# Side-chain edits in a minibinder against a TrmB-family protein

The binder covered a mostly helical surface on a transcription regulator TrmB N-terminal domain-containing protein from unclassified Theionarchaea. All structures and binding effects described here were model predictions, untested by experiment.

Target sequence: MTSDLDKAFIEEFGALSLDIQANELQGKIQMFFRLIKQKVSLKELAETFGVKNQEIDAAMENFRVLGIVEEIHEKGAPVYVFKGYPPEMKEIVELFPERKKKLKSSVKNLQLLVEKARKEGHNVDKYVAVLEAVNQDFGISE

Starting binder, 65 residues in three helices: SYFEKLRGVVERFVERYPGTRAGRFAERIQAILDELAPNEDDPAFEAAVDRAGEAWANYLFRNYF

In silico complex, binder last:
């Protein structure tokens, strides 16, 4: 089960995806992979997000085209493994400064939540690591 | 330059994803950029490059982000 900060991270990437005219569910699933589970079944994703299996399958088909996720089968059912973004993605983000700015803004919003949680005495190591991975994948440090 | 960076990234993308729908879209963008390359002094050049880049960005972010 997820914490309030887990939910905030997932919701922020859903909102970011909508803001850049991308798929909201895909943005949430990307953050779920980074923060919650790198390997997860179709069924668990559908239950987690309260959507039909077909919606998960459609989102994962997009990710599969670029190798962002790998689909395997366990006990006859689809399971997805997050592999990450291709190295070209940071060059692509750099070429489109309006989208880069929105990505940076979302990372900053999450950094502020992390710092609040740290001041409240919470262990934030996993959230820091996730933001570092996002920054590296998309070339949005500082 | 922006044009040269865009063209280079599109070219590498085409090479990485042959036979996929993403690769086929990038090939169409590559063809547009290749046609623009000898016309750098055309007053419409920068606008045409921006339109091709935006079309590619819209496709990529809509489908893969």
């Amino acid at each position: 089960m997820t914490s309030d900060l887990d939910k905030a991270f997932i919701e922020e990437f859903g909102a970011l995806s909508l803001d850049i005219q991308a798929n909201e569910l895909q943005g949430k699933i990307q953050m779920f992979f980074r923060l919650i589970k790198q390997k997860v079944s179709l069924k668990e994703l559908a239950e987690t997000f309260g959507v039909k299996n077909q919606e998960i399958d459609a989102a994962m088909e997009n990710f599969r085209v670029l190798g962002i996720v790998e689909e395997i089968h366990e006990k006859g059912a689809p399971v997805y493994v997050f592999k990450g973004y291709p190295p070209e993605m940071k060059e692509i983000v750099e070429l489109f400064p309006e989208r880069k700015k929105k990505l940076k803004s979302s990372v900053k919003n999450l950094q502020l939540l992390v710092e609040k949680a740290r001041k409240e005495g919470h262990n934030v190591d996993k959230y820091v690591a996730v933001l570092e991975a996002v920054n590296q994948d998309f070339g949005i440090s500082e | 330059s922006y044009f040269e960076k865009l063209r280079g990234v599109v070219e590498r993308f085409v090479e990485r994803y042959p036979g996929t729908r993403a690769g086929r879209f990038a090939e169409r963008i590559q063809a547009i950029l290749d046609e623009l390359a000898p016309n750098e002094d055309d007053p419409a050049f920068e606008a045409a490059v921006d339109r091709a880049g935006e079309a590619w960005a819209n496709y990529l972010f809509r489908n893969y982000f």

The target surface combined hydrophobic residues, including Ile20, Leu66, Ile92, Leu95 and Phe96, with charged Glu61, Glu88, Glu91 and Arg99. Every edit was made in the binder. Each variant was built from and compared with the template, the best design up to that point.

## 1. Positions 12 and 54

Changing Arg12 to Asn and Glu54 to Tyr greatly reduced predicted binding. Arg12, in helix 1, had formed a salt bridge with target Glu91, and Glu54, in helix 3, with target Arg99. The neutral replacements only grazed these partners. Lost charge pairing was a likely cause, though the edits were not separated. The starting design remained the template.

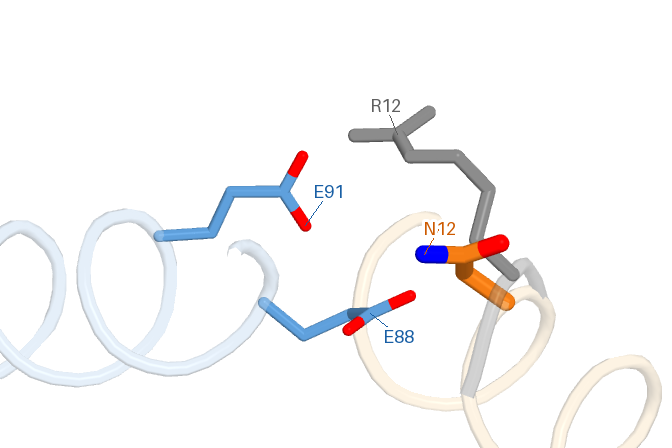
Arg12 to Asn beside target Glu88 and Glu91, with the old side chain gray, the new one orange and target residues blue. Here and below, any dashes link polar atoms that lie close in one sampled model; the text counts only contacts that most of the models share.

## 2. Position 17

Predicted binding was improved by Tyr17 to Phe, in the loop after helix 1. The tyrosine had rested against target Leu66 and Pro86 and hydrogen-bonded to the Leu66 backbone. Phenylalanine gave up that bond but kept the packing. In this nonpolar spot, the bond may not have repaid the cost of stripping water from the hydroxyl. This variant became the template.

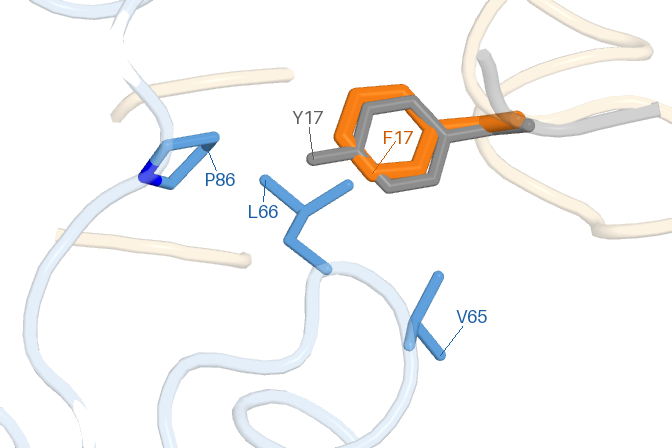
Tyr17 to Phe with target Val65, Leu66 and Pro86.

## 3. Positions 17, 20 and 63

Together, Phe17 to Tyr, Thr20 to Ser and Asn63 to Ala reduced predicted binding. Tyr17 regained its bond to the target Leu66 backbone but left Pro86. Loop residue Ser20, like threonine, scarcely reached target Val65. Ala63, in helix 3, kept a backbone hydrogen bond to target Gln26 and added contact with target Asn62. The result agreed with a preference for Phe17, although the other edits may have contributed. None was kept.

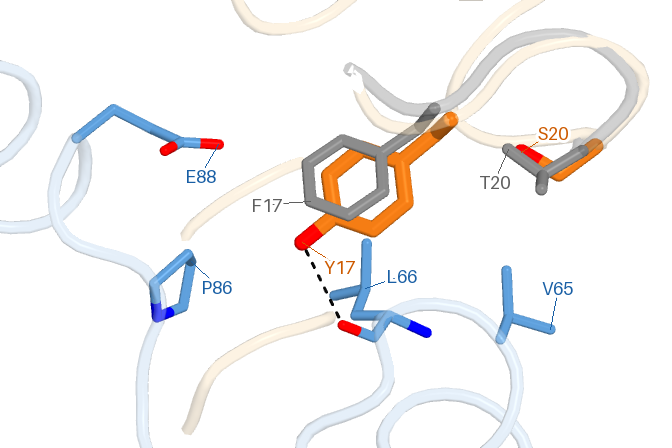
Phe17 to Tyr and Thr20 to Ser near target Val65, Leu66, Pro86 and Glu88.

## 4. Positions 5 and 21

Lys5 to Arg with Arg21 to Glu left predicted binding essentially unchanged. In helix 1, Arg5 lay against target Leu95, which lysine had only brushed. In helix 2, Glu21 lost the arginine's salt bridge to target Glu61, hydrogen bond to Asn62 and contact with Val65. Either those interactions mattered little or Arg5 offset their loss. The template was retained.

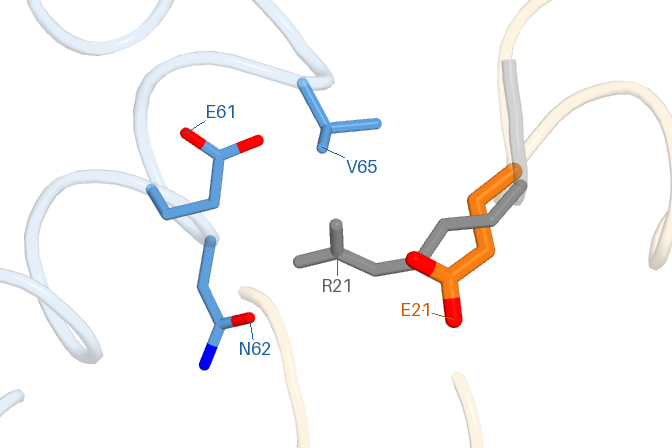
Arg21 to Glu opposite target Glu61, Asn62 and Val65.

## 5. Positions 5, 9 and 60

Combining Lys5 to Arg, Val9 to His and Leu60 to Val improved predicted binding. Arg5 again met target Leu95. In helix 1, His9 kept valine's contacts with target Glu91 and Leu95, added Glu88 and Ile92, and hydrogen-bonded to Glu91. Its polar ring plausibly suited this border between acidic and hydrophobic residues. Val60, in helix 3, touched target Met89 as well as Ile92. No edit could be credited alone, and all three entered the template.

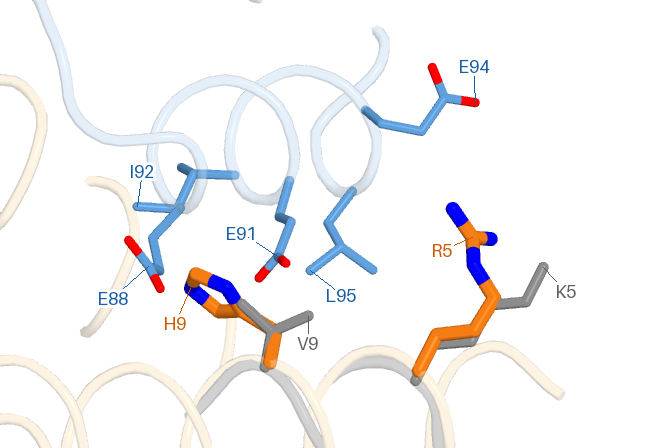
Val9 to His and Lys5 to Arg along target Glu88, Glu91, Ile92, Glu94 and Leu95.

## 6. Positions 2 and 61

With Tyr2 to Trp and Phe61 to Tyr, predicted binding was improved. Near the start of helix 1, Trp2 kept contact with target Leu95, reached Phe96 and hydrogen-bonded to the Leu95 backbone, as a broad ring with an NH donor can. Tyr61, in helix 3, stayed against target Ile20, Ile92 and Arg99 but lost Val93. The contacts pointed toward Trp2, but its effect was not isolated. Both edits were carried forward.

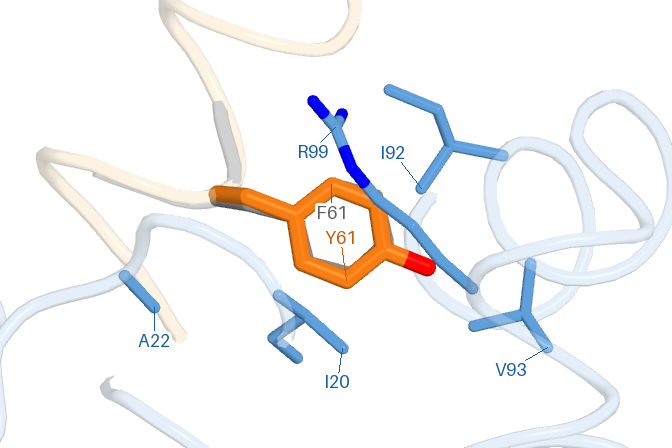
Phe61 to Tyr among target Ile20, Ala22, Ile92, Val93 and Arg99.

## 7. Positions 13 and 60

A large reduction in predicted binding followed Phe13 to Leu and Val60 to Ala. The binder could no longer be placed reliably on the target. In the template, its Phe13 in helix 1 had contacted target Leu66 and Glu88, while Val60 covered Met89 and Ile92. Shrinking both probably left the hydrophobic center underfilled. The edits were dropped.

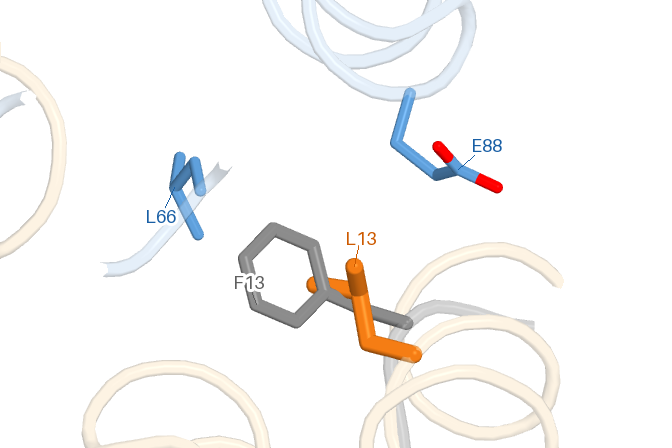
Phe13 to Leu, laid onto the template's pose, with target Leu66 and Glu88.

## 8. Positions 57 and 64

Ala57 to Trp and Tyr64 to Leu, both in helix 3, sharply reduced predicted binding. The binding geometry became uncertain. Ala57 had sat against target Phe96, its backbone bonded to Arg99, so tryptophan may not have fitted. Leucine also removed the ring that had spanned target Asn62, Val65 and Leu66. Either edit could have been responsible, and neither was kept.

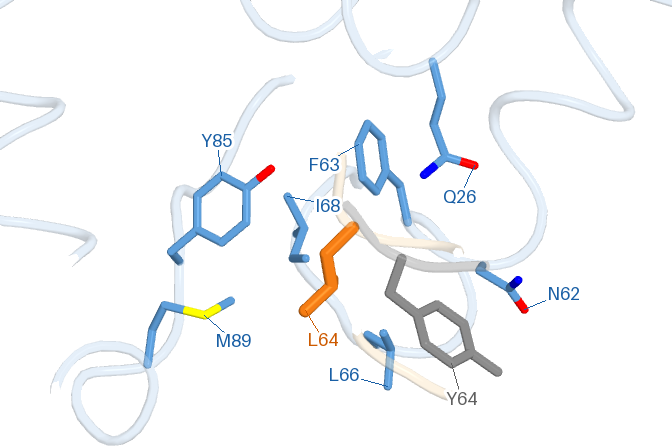
Tyr64 to Leu amid target Gln26, Asn62, Phe63, Leu66, Ile68, Tyr85 and Met89.

## 9. Position 58

Predicted binding was greatly reduced by Asn58 to Trp alone. This helix 3 asparagine had hydrogen-bonded to target Arg99, whereas tryptophan made only glancing contact with target Gln21 and Arg99. The site appeared to favor a compact hydrogen-bond acceptor over bulk. Asn58 stayed in the template.

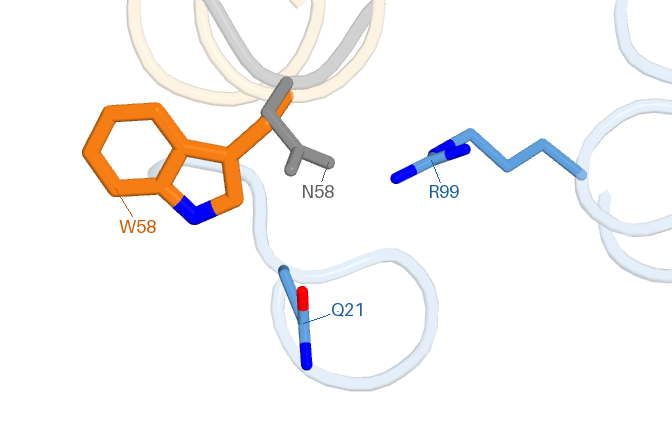
Asn58 to Trp beside target Gln21 and Arg99.

## 10. Positions 21 and 65

Arg21 to Lys and Phe65 to Lys reduced predicted binding severely. No dependable arrangement of the complex emerged. The binder's terminal Phe65 had nestled among target Leu16, Ile20, Ala22 and Phe138, a poor environment for a charge. Arg21 had contacted target Asn62 and Val65, but variant 4 had tolerated its replacement, making Lys65 the likelier cause. Both edits were discarded.

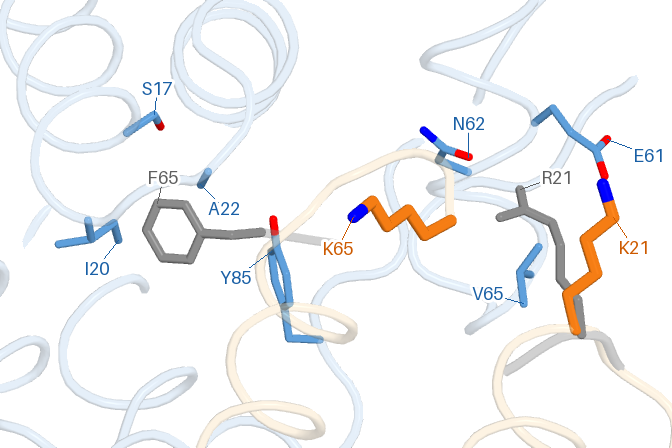
Phe65 to Lys and Arg21 to Lys, laid onto the template's pose, with target Ser17, Ile20, Ala22, Glu61, Asn62, Val65 and Tyr85.

## 11. Positions 6 and 54

After Leu6 to Lys and Glu54 to Gln, predicted binding was much reduced. The binder's position was left in doubt. Leu6, in helix 1, had only skirted target Leu95 and Phe96, but may have supported the binder's own fold. Glutamine lacked the charge that had paired Glu54 with target Arg99. The two effects could not be separated, and the template stood.

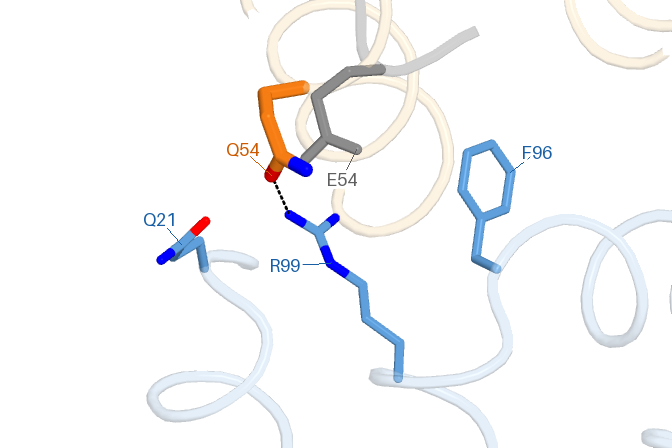
Glu54 to Gln near target Gln21, Phe96 and Arg99.

## 12. Positions 9, 22 and 60

His9 to Phe, Ala22 to Leu and Val60 to Trp produced a large reduction in predicted binding. Phe9 stayed against target Glu91, Ile92 and Leu95 but lost the Glu91 hydrogen bond and the Glu88 contact. Leu22, in helix 2, and Trp60 both pressed against target Leu66, while binder Phe13 lost it. Crowding may have displaced established contacts. The template was unaltered.

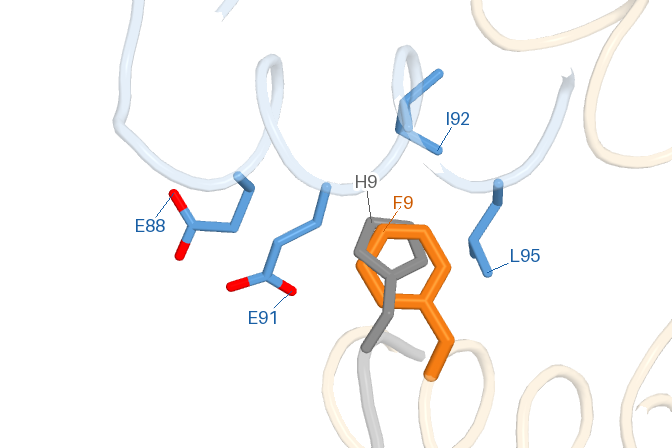
His9 to Phe against target Glu88, Glu91, Ile92 and Leu95.

## 13. Position 6

On its own, Leu6 to Trp strongly reduced predicted binding. Tryptophan lay against target Leu95 and Phe96, which leucine had hardly reached, and no contact was lost elsewhere. The contacts therefore did not explain the result, though strain within the binder was possible. Leu6 was retained.

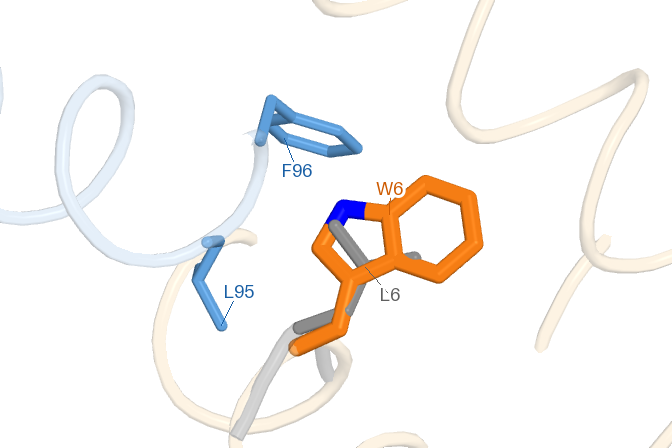
Leu6 to Trp beside target Leu95 and Phe96.

## 14. Position 20

Thr20 to Val reduced predicted binding by a wide margin. Both residues only brushed target Val65, but binder Arg21 lost its contact there and binder Phe65 left target Ala22. Valine resembles threonine in shape but lacks the hydroxyl, which may have stabilized the loop leading into helix 2. The template kept Thr20.

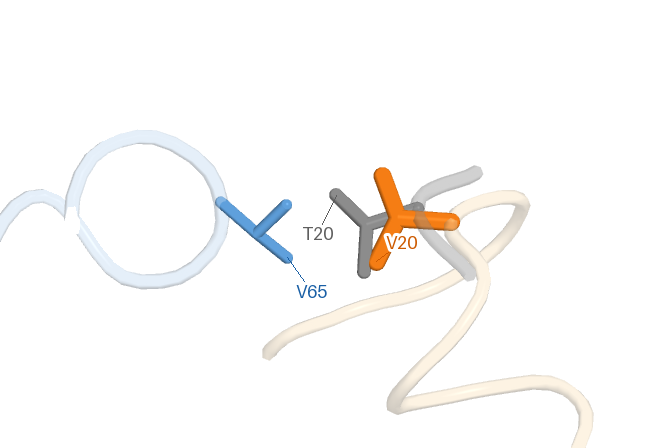
Thr20 to Val next to target Val65.

## 15. Positions 6, 62 and 64

Predicted binding was heavily reduced by Leu6 to Trp, Arg62 to Pro and Tyr64 to Ala. The model could not settle on a bound position. Trp6 had already been unfavorable alone. Arg62 had made little target contact, but proline could have distorted helix 3, and Ala64 removed the ring covering target Asn62, Val65 and Leu66. None of the edits was adopted.

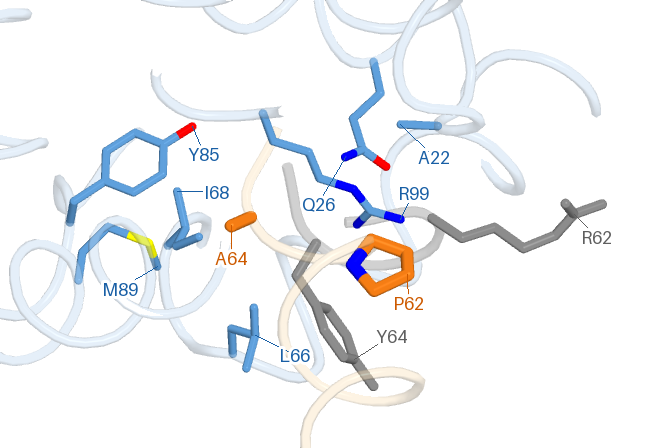
Tyr64 to Ala and Arg62 to Pro with target Ala22, Gln26, Leu66, Ile68, Tyr85, Met89 and Arg99.

## 16. Positions 21, 64 and 65

The set Arg21 to Thr, Tyr64 to Lys and Phe65 to Tyr greatly reduced predicted binding. The modelled complex was unreliable. Threonine was probably too short to reach target Asn62 as Arg21 had. Lys64 put a charge where a ring had met target Val65 and Leu66, and Tyr65 added a hydroxyl at a largely nonpolar site. Their individual effects were unresolved, and the template was kept.

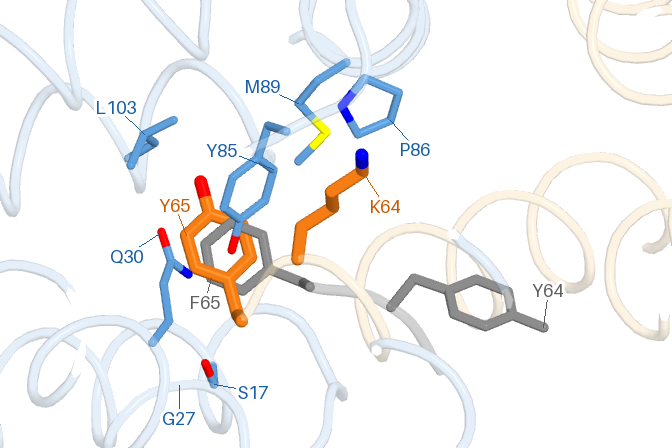
Phe65 to Tyr and Tyr64 to Lys near target Ser17, Gly27, Gln30, Tyr85, Pro86, Met89 and Leu103.

## 17. Positions 13, 54 and 65

With Phe13 to Met, Glu54 to His and Phe65 to Tyr, predicted binding was reduced. Met13 kept target Glu88 but lost Leu66. His54 traded the salt bridge with target Arg99 for contact with Phe96. Tyr65 shifted toward target Met89, Ile92 and Val93 and hydrogen-bonded to the Met89 backbone, giving up its backbone bonds to Gln30 and Tyr85. The new contacts apparently did not compensate, and the edits were dropped.

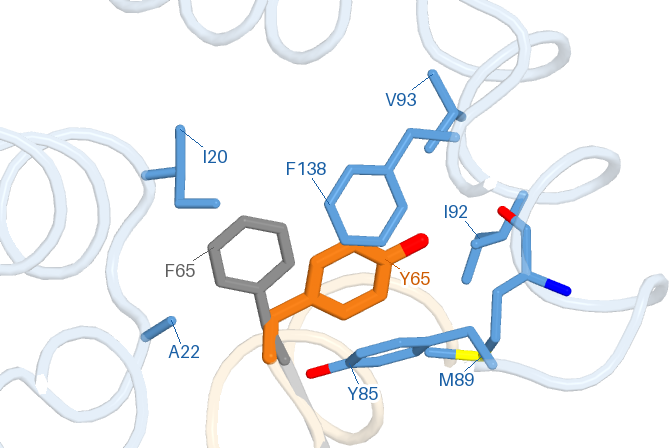
Phe65 to Tyr among target Ile20, Ala22, Tyr85, Met89, Ile92, Val93 and Phe138.

## 18. Positions 16, 53 and 62

Arg16 to Pro, Gly53 to Asp and Arg62 to Lys left predicted binding far reduced. No trustworthy placement was found. Arg16 had rested against target Glu88, and proline may have disturbed the end of helix 1. Asp53, in helix 3, introduced a charge near target Phe96. Lys62 was a conservative edit at a position with little target contact. The cause was not isolated, and the template stood.

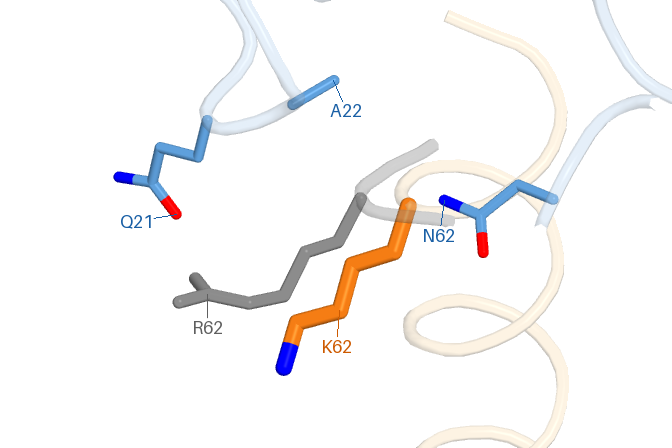
Arg62 to Lys near target Gln21, Ala22 and Asn62.

## The resulting design

The best design was variant 6, which carried Tyr2 to Trp, Lys5 to Arg, Val9 to His, Tyr17 to Phe, Leu60 to Val and Phe61 to Tyr. Its predicted binding was greatly improved over the start, and its interface was modelled with confidence.

Final sequence: SWFERLRGHVERFVERFPGTRAGRFAERIQAILDELAPNEDDPAFEAAVDRAGEAWANYVYRNYF

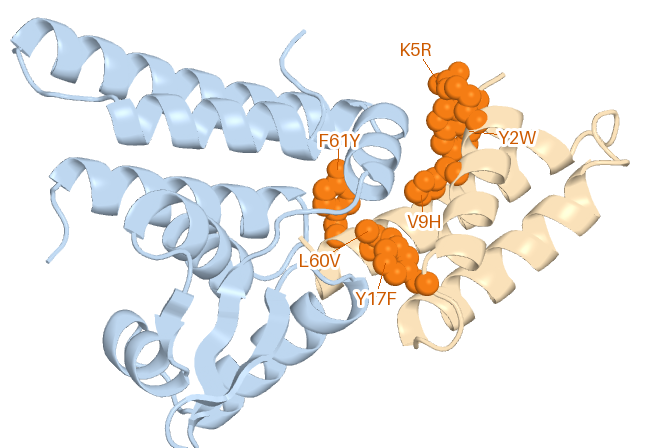
The final complex, with the target pale blue, the binder pale orange and side chains that differ from the start as orange spheres.

## What the predictions favored

The predictions favored closely fitted hydrophobic side chains across the target's nonpolar surface. Binder Phe13 and Phe17 covered target Leu66, with Tyr64 alongside, while Trp56, Val60 and Tyr61 met target Ile92. Binder Phe65 occupied the site around target Leu16, Ile20 and Phe138, and Trp2, Arg5 and a small Ala57 lined target Leu95 and Phe96.

Polar target residues favored complementary partners: binder Arg12 and His9 for Glu91, and binder Glu54 and Asn58 for Arg99. Binder Leu6 and Thr20 were worth preserving despite scant target contact.

The clearest edits to avoid, each tested alone, were tryptophan at binder position 6 or 58 and valine at 20. Combined edits also argued, less directly, against neutralizing Glu54, replacing the rings at 13, 64 or 65, crowding the center and putting proline in a helix. Additional contacts did not by themselves mean better predicted binding.